The surface that this binder covered on the chemotaxis protein CheW, from Maritalea, was a patch of nonpolar strand residues bordered by loops, one rich in proline and another polar and acidic. The binder was a helical miniprotein of 92 residues. All structures and binding outcomes described here were computed, not measured.

Target sequence: MDVDQMQVVCFEVGGQLLSMDVTWVSDVHKLDGLTPVPKAPSIVAGVLNLRGRIVLALNLGQILGGKQGEKAASLMINVQYLNESYGFLVDSVRDVVSLARDQVQPCPHHIDPVLASFARGTVRHEGRLMTILEVDGMIKSMLSQDLMHCA

Starting binder sequence: MKKFEDLSLEEKLKIFDEAYEIFKPSMRFIRKEAKTKKEKQAKNIAIRALLILLKYWLEVLKEDPEFRKEIKKEQIEELEESFEELKKILKQ

In silico complex, binder last:
């Protein structure tokens, strides 16, 4: 029997209302700044020092094929996947929302195809279309990129 | 956004200095023995981030000799040695 409810963390990237299952999220950090890595692929937003350790910040908007403004995001969502942690920059983080699984609808035809390829589905939330990300598929796709296979 | 190549020398040096200040303590963290599963995970995450940082900074230093002249030789050697060290650790 499927779980009747899921809880999602809601957030915004490039004007898009997005969400992911809260069970993927290990932490959310507000950033003071980010050091760019020159010549790195655009999905590498930069690096920062978190308690004496380097953390790689990834540009979620670039991963999803979205439009990027010139403002740097100041929030990072840490996601756990297969014993590794990934930091994703987002523009804002909203509340955790409980959804009935049967509320989830297929992506509308007008939604960006790259975003749709990583979507579990969509839900209307407070008058806006919210896209629920399929996090494991998204990270798996990202890991096929050359940048993640250094050496 | 302004590309790194188009930045002033002062701007480039500032970004390098920030990266170097992240690099040094992170290498110290990597060199500590990791005994638990969580410690090994944290170490692997840092190794992968450091490899990306070093790969691209070493490319900058190779491709921009005027910028390279402004960086201490000791720092460049340290980056090169650390890059080789991390590649060995990851391949084991």
């Amino acid at each position: 029997m499927d779980v009747d409810q899921m809880q999602v963390v809601c957030f915004e990237v490039g004007g898009q209302l997005l969400s992911m299952d809260v069970t993927w999220v290990s932490d959310v950090h507000k950033l003071d700044g980010l050091t760019p890595v020159p010549k790195a692929p655009s999905i590498v937003a930069g690096v920062l020092n978190l308690r004496g350790r380097i953390v790689l910040a990834l540009n979620l908007g670039q991963i999803l094929g979205g439009k990027q403004g010139e403002k740097a995001a100041s929030l990072m969502i840490n996601v756990q996947y297969l014993n590794e942690s990934y930091g994703f920059l987002v523009d804002s983080v909203r509340d955790v929302v409980s959804l009935a699984r049967d509320q989830v609808q297929p992506c509308p035809h007008h939604i960006d195809p790259v975003l749709a390829s990583f979507a579990r589905g969509t839900v209307r939330h407070e008058g806006r279309l919210m896209t629920i990300l399929e996090v494991d598929g998204m990270i798996k796709s990202m890991l096929s990129q050359d940048l993640m296979h250094c050496a | 956004m302004k590309k790194f190549e188009d930045l002033s020398l002062e701007e480039k040096l500032k970004i390098f200095d920030e990266a170097y200040e992240i690099f040094k303590p992170s290498m110290r963290f990597i060199r500590k023995e990791a005994k638990t599963k969580k410690e090994k995970q944290a170490k692997n995450i840092a190794i992968r981030a450091l490899l990306i940082l070093l790969k691209y900074w070493l490319e900058v230093l190779k491709e921009d000799p005027e910028f390279r002249k402004e960086i201490k030789k000791e720092q460049i050697e340290e980056l090169e040695e650390s890059f080789e060290e991390l590649k060995k650790i990851l391949k084991q």

At the outset, the binder's first two helices lay across the strands, with Ile22, Ser26, Ala49, Leu50 and Leu53 gathered around target Ile54. Binder Tyr56, Trp57 and Val60 covered the target's proline-rich loop around Pro38, and binder Gln41, Ile45 and Arg48 faced target Asn83, Glu84 and Ser85. Each variant was made from the working design, meaning the best one so far, and compared with it.

The first variant combined N44R in helix 2 with L90F in helix 4. Neither Asn44 nor Leu90 had made lasting contact with the target. The result was predicted to be a better binder than the starting design. Arg44 formed a hydrogen bond to the backbone of target Asn83 and a salt bridge with Glu84, while Phe90 stayed off the interface. A long, positive side chain reaching an acidic edge was a plausible cause, though the two mutations were not tested separately. Both were carried forward.

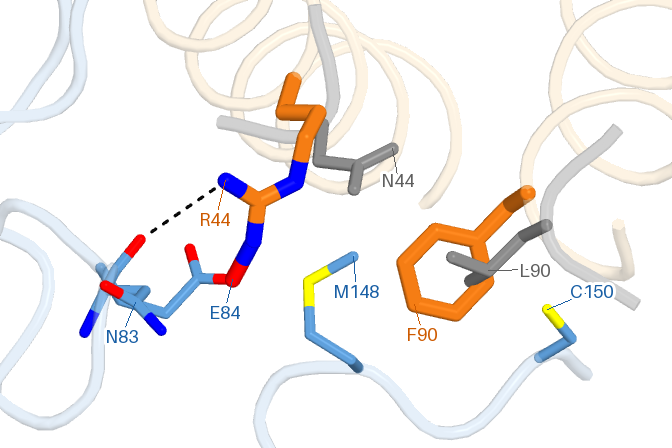
N44R and L90F, with old side chains in gray, new ones in orange, and target Asn83, Glu84, Met148 and Cys150 in blue. Only one of the repeated predictions is pictured each time, with dashes for its possible hydrogen bonds; only those that persist from model to model count as bonds in the text.

Next came R48I and Y56W, both in helix 2. Arg48 now only grazed target Glu84 and Met148, whereas Tyr56 lay against target Val37, Lys39, Ala40 and Pro41. Set against the working design, this variant was computed to be a much weaker binder. It could not be placed reliably on the target, leaving no new contacts to inspect. Tryptophan may have been too bulky for the loop, or the loss of arginine may have mattered.

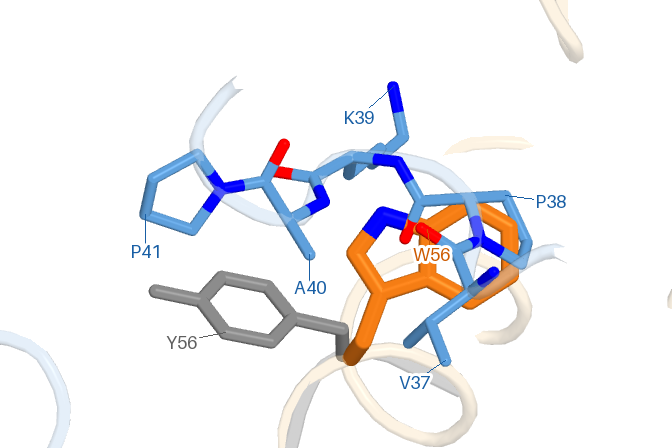
Y56W overlaid on the earlier design's pose, beside target residues Val37 to Pro41.

R48A and E63S shortened two charged side chains of helix 2, the arginine near target Glu84 and the glutamate that formed a salt bridge with target Lys39. I'd call this pair a heavy loser in predicted binding. No dependable bound arrangement emerged. Removing complementary charges from both sides of the site could have been responsible, but the share of each was unknown.

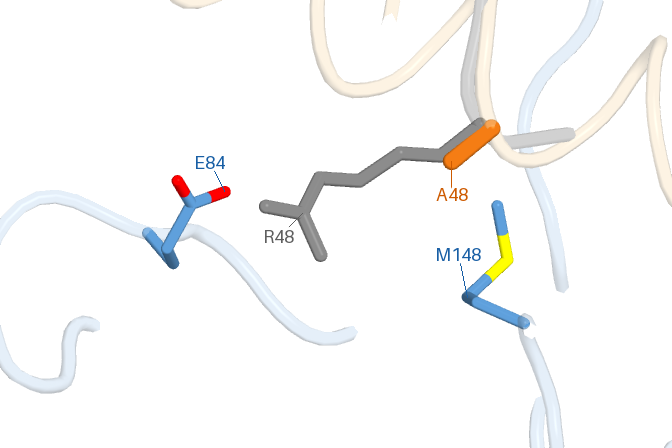
R48A overlaid on the earlier design's pose, with target Glu84 and Met148.

Q41I and I45S altered neighboring turns of helix 2, where Gln41 had hydrogen-bonded to target Gln80 and Ile45 had rested against target Ser85. All told, the variant was modelled to bind more strongly. Ile41 settled against target Asn83 and Glu84, and Ser45 made a hydrogen bond to the backbone of target Ser85, although binder Arg44 lost its salt bridge. A small hydroxyl group probably suited this exposed backbone better than a branched hydrocarbon did. Both mutations joined the working design.

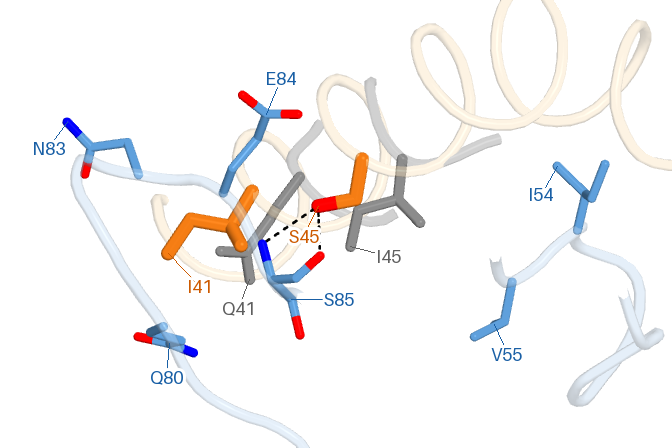
Q41I and I45S among target Ile54, Val55, Gln80, Asn83, Glu84 and Ser85.

I41Q restored the original glutamine where isoleucine had touched target Asn83 and Glu84, and F90K replaced a ring with no regular partner on the target. Predicted binding was about on par with the working design, which stayed unchanged. Gln41 still met target Asn83, and Lys90 found no partner. This suggested that the preceding gain owed more to Ser45 than to Ile41.

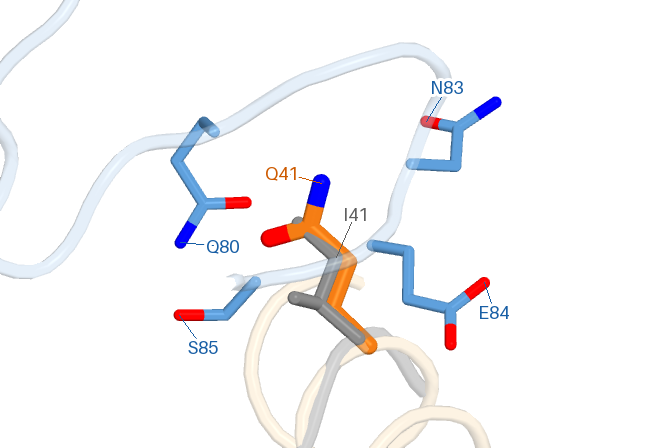
I41Q beside target Gln80, Asn83, Glu84 and Ser85.

I41V trimmed the same isoleucine, and L53K put lysine in the middle of helix 2, where leucine had contacted target Ile54. Compared with the working design, the variant was a far weaker binder in the prediction, and its position on the target was uncertain. Since binder position 41 had tolerated glutamine, suspicion fell on the lysine. Burying a charge against nonpolar side chains strips away its water and offers little in return.

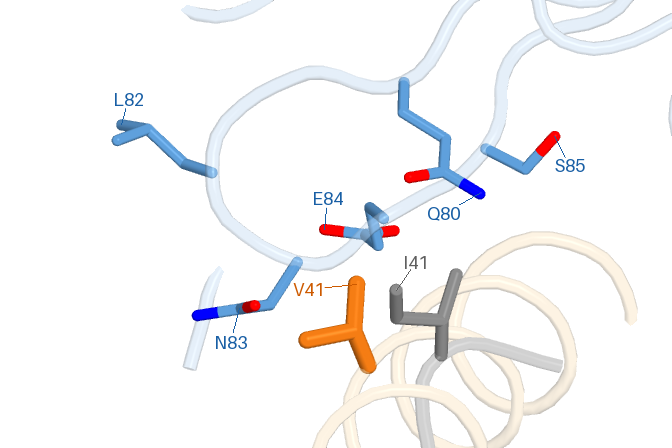
I41V overlaid on the earlier design's pose, near target Gln80, Leu82, Asn83, Glu84 and Ser85.

E18D shortened a helix 1 glutamate that hydrogen-bonded to target Thr35, while A42L enlarged a helix 2 alanine next to target Arg53. I'd call the pair neutral for predicted binding, and it was not kept. Asp18 only brushed the threonine, and Leu42 maintained the contact with the arginine. Either that peripheral hydrogen bond was worth little, or the larger leucine made up for it.

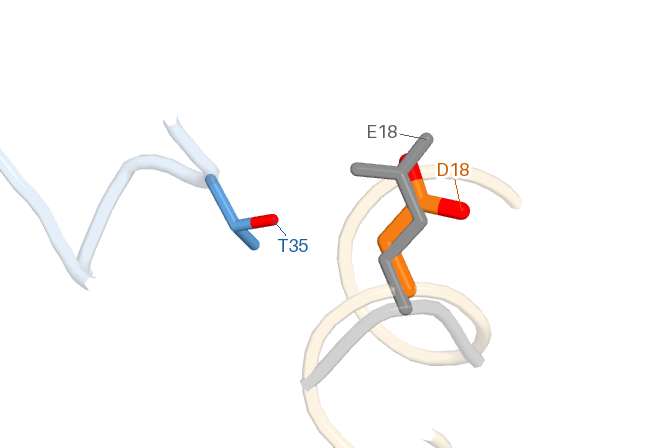
E18D next to target Thr35.

S26T in helix 1 and L53P in helix 2 changed two residues that touched target Ile54, with Ser26 also hydrogen-bonding to its backbone. Overall, the variant was computed to bind much more weakly. Thr26 stayed against the isoleucine without the hydrogen bond, and Pro53 met target Val37 and Val47. Contacts also fell away elsewhere, including that between binder Ala49 and target Leu56. Proline lacks the amide hydrogen that a helix needs and may have distorted helix 2, though the missing serine bond could also have contributed.

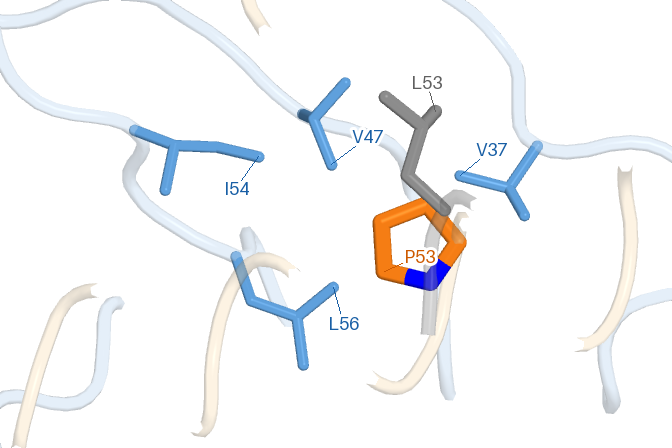
L53P with target Val37, Val47, Ile54 and Leu56.

F4I changed a residue of the binder's opening loop that leaned on target Pro38, and K37R changed a helix 2 lysine in glancing contact with target Asn83. Binding was expected to hold at about the same level. Ile4 touched target Pro38 and Lys39, and Arg37 hydrogen-bonded to target Asn83. Such a bond at the rim competes with water, which may be why the pair brought no clear gain. Neither mutation was retained.

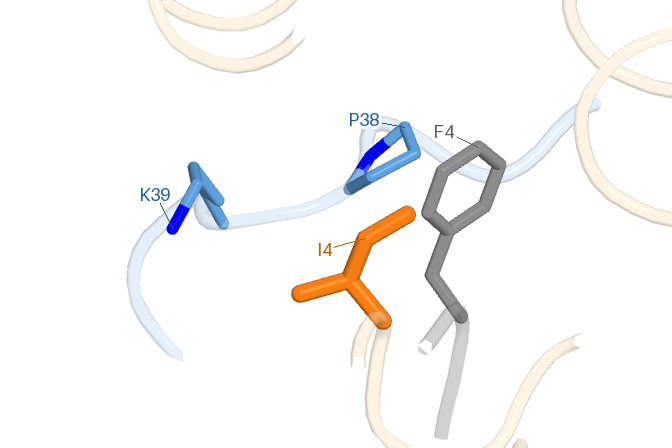
F4I beside target Pro38 and Lys39.

A46L and V60M enlarged two helix 2 residues. Ala46 had just reached target Ile54, and Val60 had sat against target Pro38 and Lys39. Against the working design, the variant lost heavily on predicted affinity. Leu46 pressed on target Arg53 and Ile54, and Met60 kept the valine's partners. Some contacts were gained elsewhere, but binder Ile22 parted from target Val47, and binder Ala42 from target Arg53. The extra bulk may have shifted closely fitted helices, although the contacts did not clearly explain so large a drop.

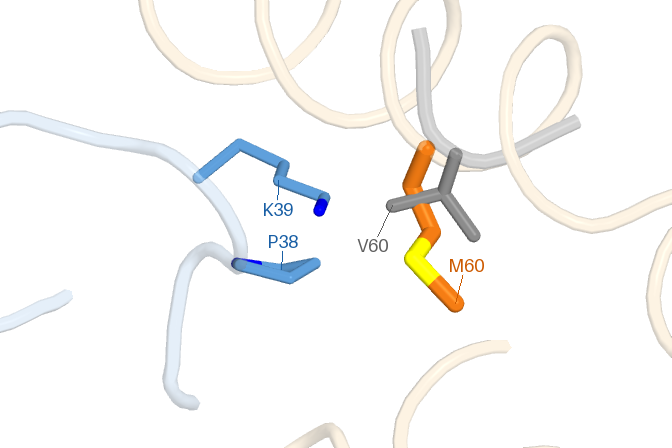
V60M with target Pro38 and Lys39.

E63Y and F90Y placed tyrosine at two binder positions, replacing the glutamate paired with target Lys39 and the unengaged phenylalanine of helix 4. The prediction put this variant roughly level with the working design. Tyr63 made no persistent contact, but Tyr90 lay against target Glu84 and hydrogen-bonded to it, and binder Arg44 regained its salt bridge there. Gains on one side may have offset the loss on the other, so the bridge to target Lys39 appeared replaceable. The variant was set aside.

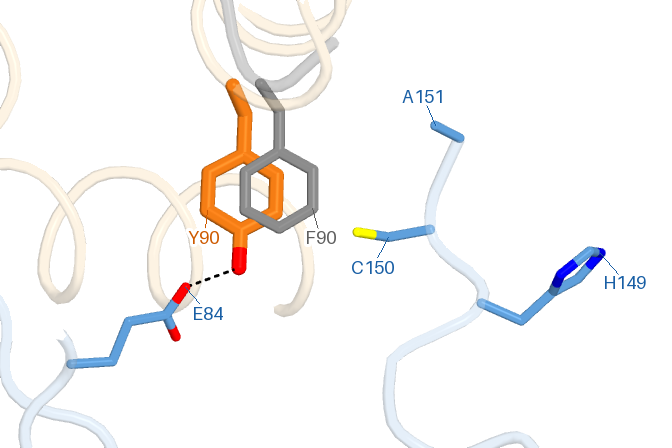
F90Y near target Glu84, His149, Cys150 and Ala151.

I41E and R48F both lay opposite target Glu84. Ile41 had touched it and Asn83, and in the current working design Arg48 formed a salt bridge with it. This variant was modelled as a weaker binder. Glu41 kept only the asparagine contact, while Phe48 reached target Leu56, Tyr86, Leu143 and Met148. That nonpolar packing apparently did not repay the removal of a positive charge and the addition of a negative one near an acidic residue, even with the binder's Arg44 salt bridge restored.

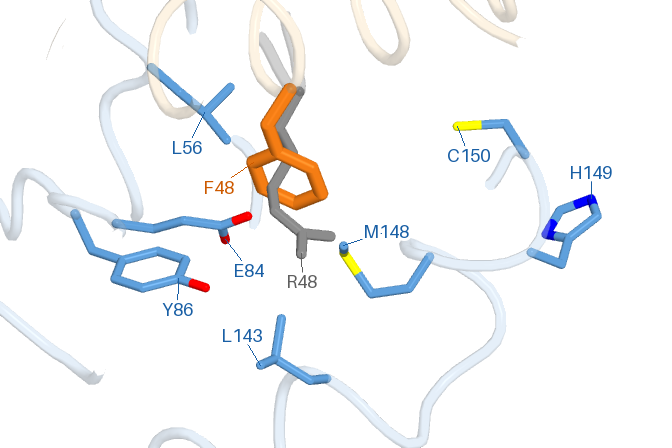
R48F among target Leu56, Glu84, Tyr86, Leu143 and Met148.

F29L reduced the helix 1 side chain lying along target Arg53, and F90R put a charge where the binder had no stable contact. I'd judge the pair neutral for modelled binding, and neither mutation was adopted. Leu29 still lay along the target arginine, and Arg90 skimmed target Met148. An aromatic ring therefore seemed unnecessary at binder position 29, where another nonpolar side chain could serve.

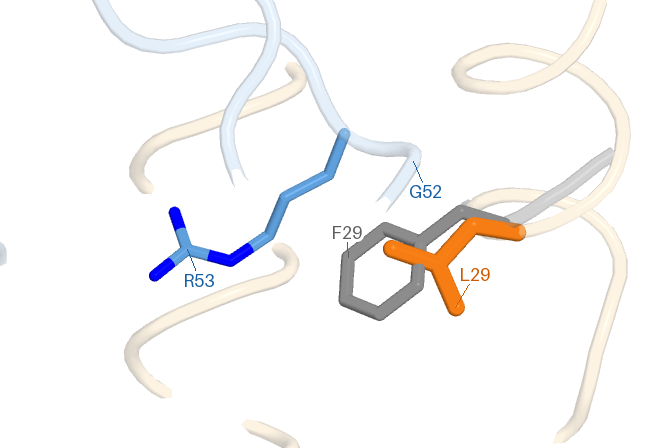
F29L beside target Gly52 and Arg53.

M1F changed the binder's first residue, which had no lasting hold on the target, and A42I replaced the alanine adjoining target Arg53. Taken together, they were predicted to leave binding about the same, and they were not carried forward. Phe1 remained free, and Ile42 kept the arginine contact. Having accepted both leucine and isoleucine, position 42 appeared to have spare room but little reward for filling it.

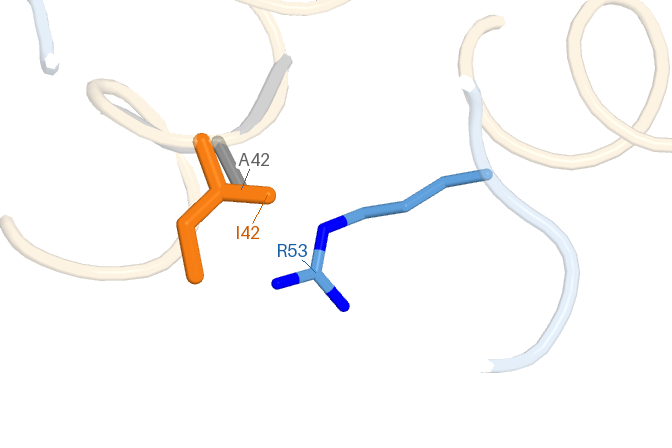
A42I next to target Arg53.

R48P replaced the helix 2 arginine bridged to target Glu84, while F90L returned a noncontacting binder position to its original leucine. Binding was expected to fall. Pro48 touched the glutamate but could not pair with its charge, and Leu90 stayed clear of the target. Binder Ser45 exchanged its hydrogen bond to target Ser85 for a backbone bond to Asn83. Since position 90 had tolerated varied residues, the likelier cause was proline, which removed a charge and probably strained the helix.

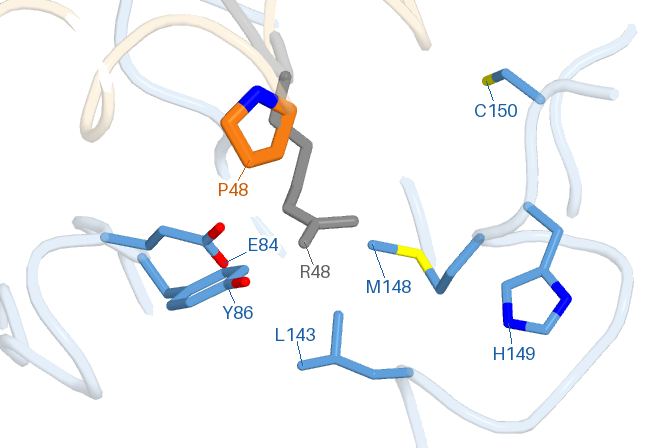
R48P with target Glu84, Tyr86, Leu143 and Met148.

R48Y and Y56E exchanged that same arginine for a ring and the loop-covering tyrosine for an acid. Against the working design, the variant lost on computed affinity. Tyr48 contacted target Leu56 and Met148 in place of Glu84. Glu56 touched target Val37, Pro38 and Ala40, but no longer Lys39 or Pro41. Glutamate was probably a poor cover for this largely nonpolar loop, and a ring again seemed no substitute for Arg48, though the two effects could not be separated.

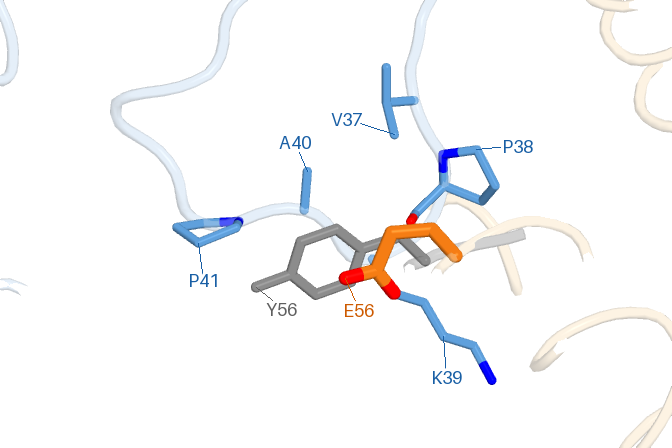
Y56E beside target residues Val37 to Pro41.

L50Q and L53R put polar side chains in place of two helix 2 leucines that rested on target Ile54. The result was predicted to be a far poorer binder than the working design, and it yielded no trustworthy model of the complex. As with lysine at binder position 53, the likely difficulty was forcing groups that prefer water into the nonpolar center of the interface.

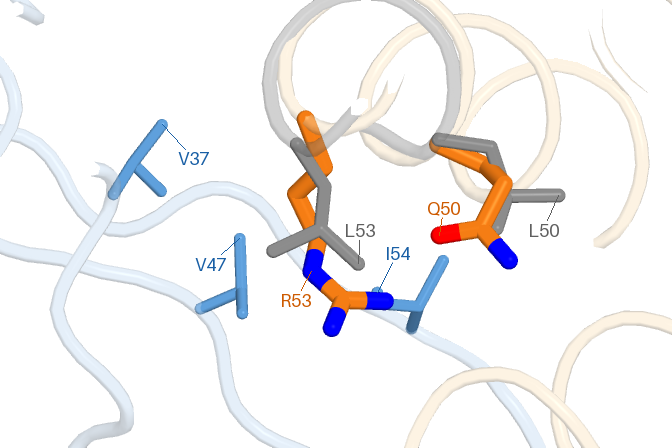
L53R and L50Q with target Val37, Val47 and Ile54.

The best design overall carried Q41I, N44R, I45S and L90F. It was predicted to bind far better than the starting design, and its interface was modelled with confidence.

Final binder sequence: MKKFEDLSLEEKLKIFDEAYEIFKPSMRFIRKEAKTKKEKIAKRSAIRALLILLKYWLEVLKEDPEFRKEIKKEQIEELEESFEELKKIFKQ

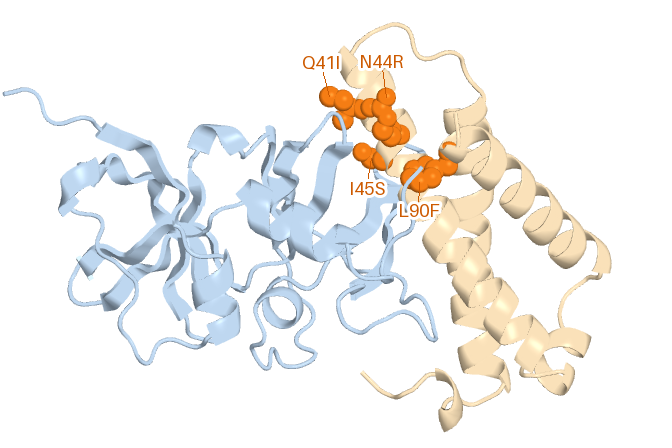
The whole final complex, with the target in pale blue, the binder in pale orange, and side chains that differ from the start as orange spheres.

On this target, the predictions favored a nonpolar center over Ile54 and its neighbors, supplied by binder Ile22, Ala49, Leu50, Ile52 and Leu53, with Ser26 bonding to the strand backbone. Over the target's proline-rich loop they favored keeping binder Tyr56 and Val60, alongside the untested Trp57. Both gains came with changes facing target Asn83 to Ser85, where the preferred arrangement was a small hydrogen-bonding serine at binder position 45 between arginines at 44 and 48. Binder positions 1, 4, 18, 29, 37, 42 and 90 tolerated substitution, as did 41 with glutamine and 63 with tyrosine.

Because mutations came in pairs, the warnings about single positions remained inferences. The predictions disfavored polar or charged side chains at binder positions 50 and 53, proline within helix 2, loss of Arg48, tryptophan or glutamate at 56, and added bulk at 46 and 60 together. They favored an intact helix whose chemistry matched each part of the surface, nonpolar over the strands and positive beside the acidic edge.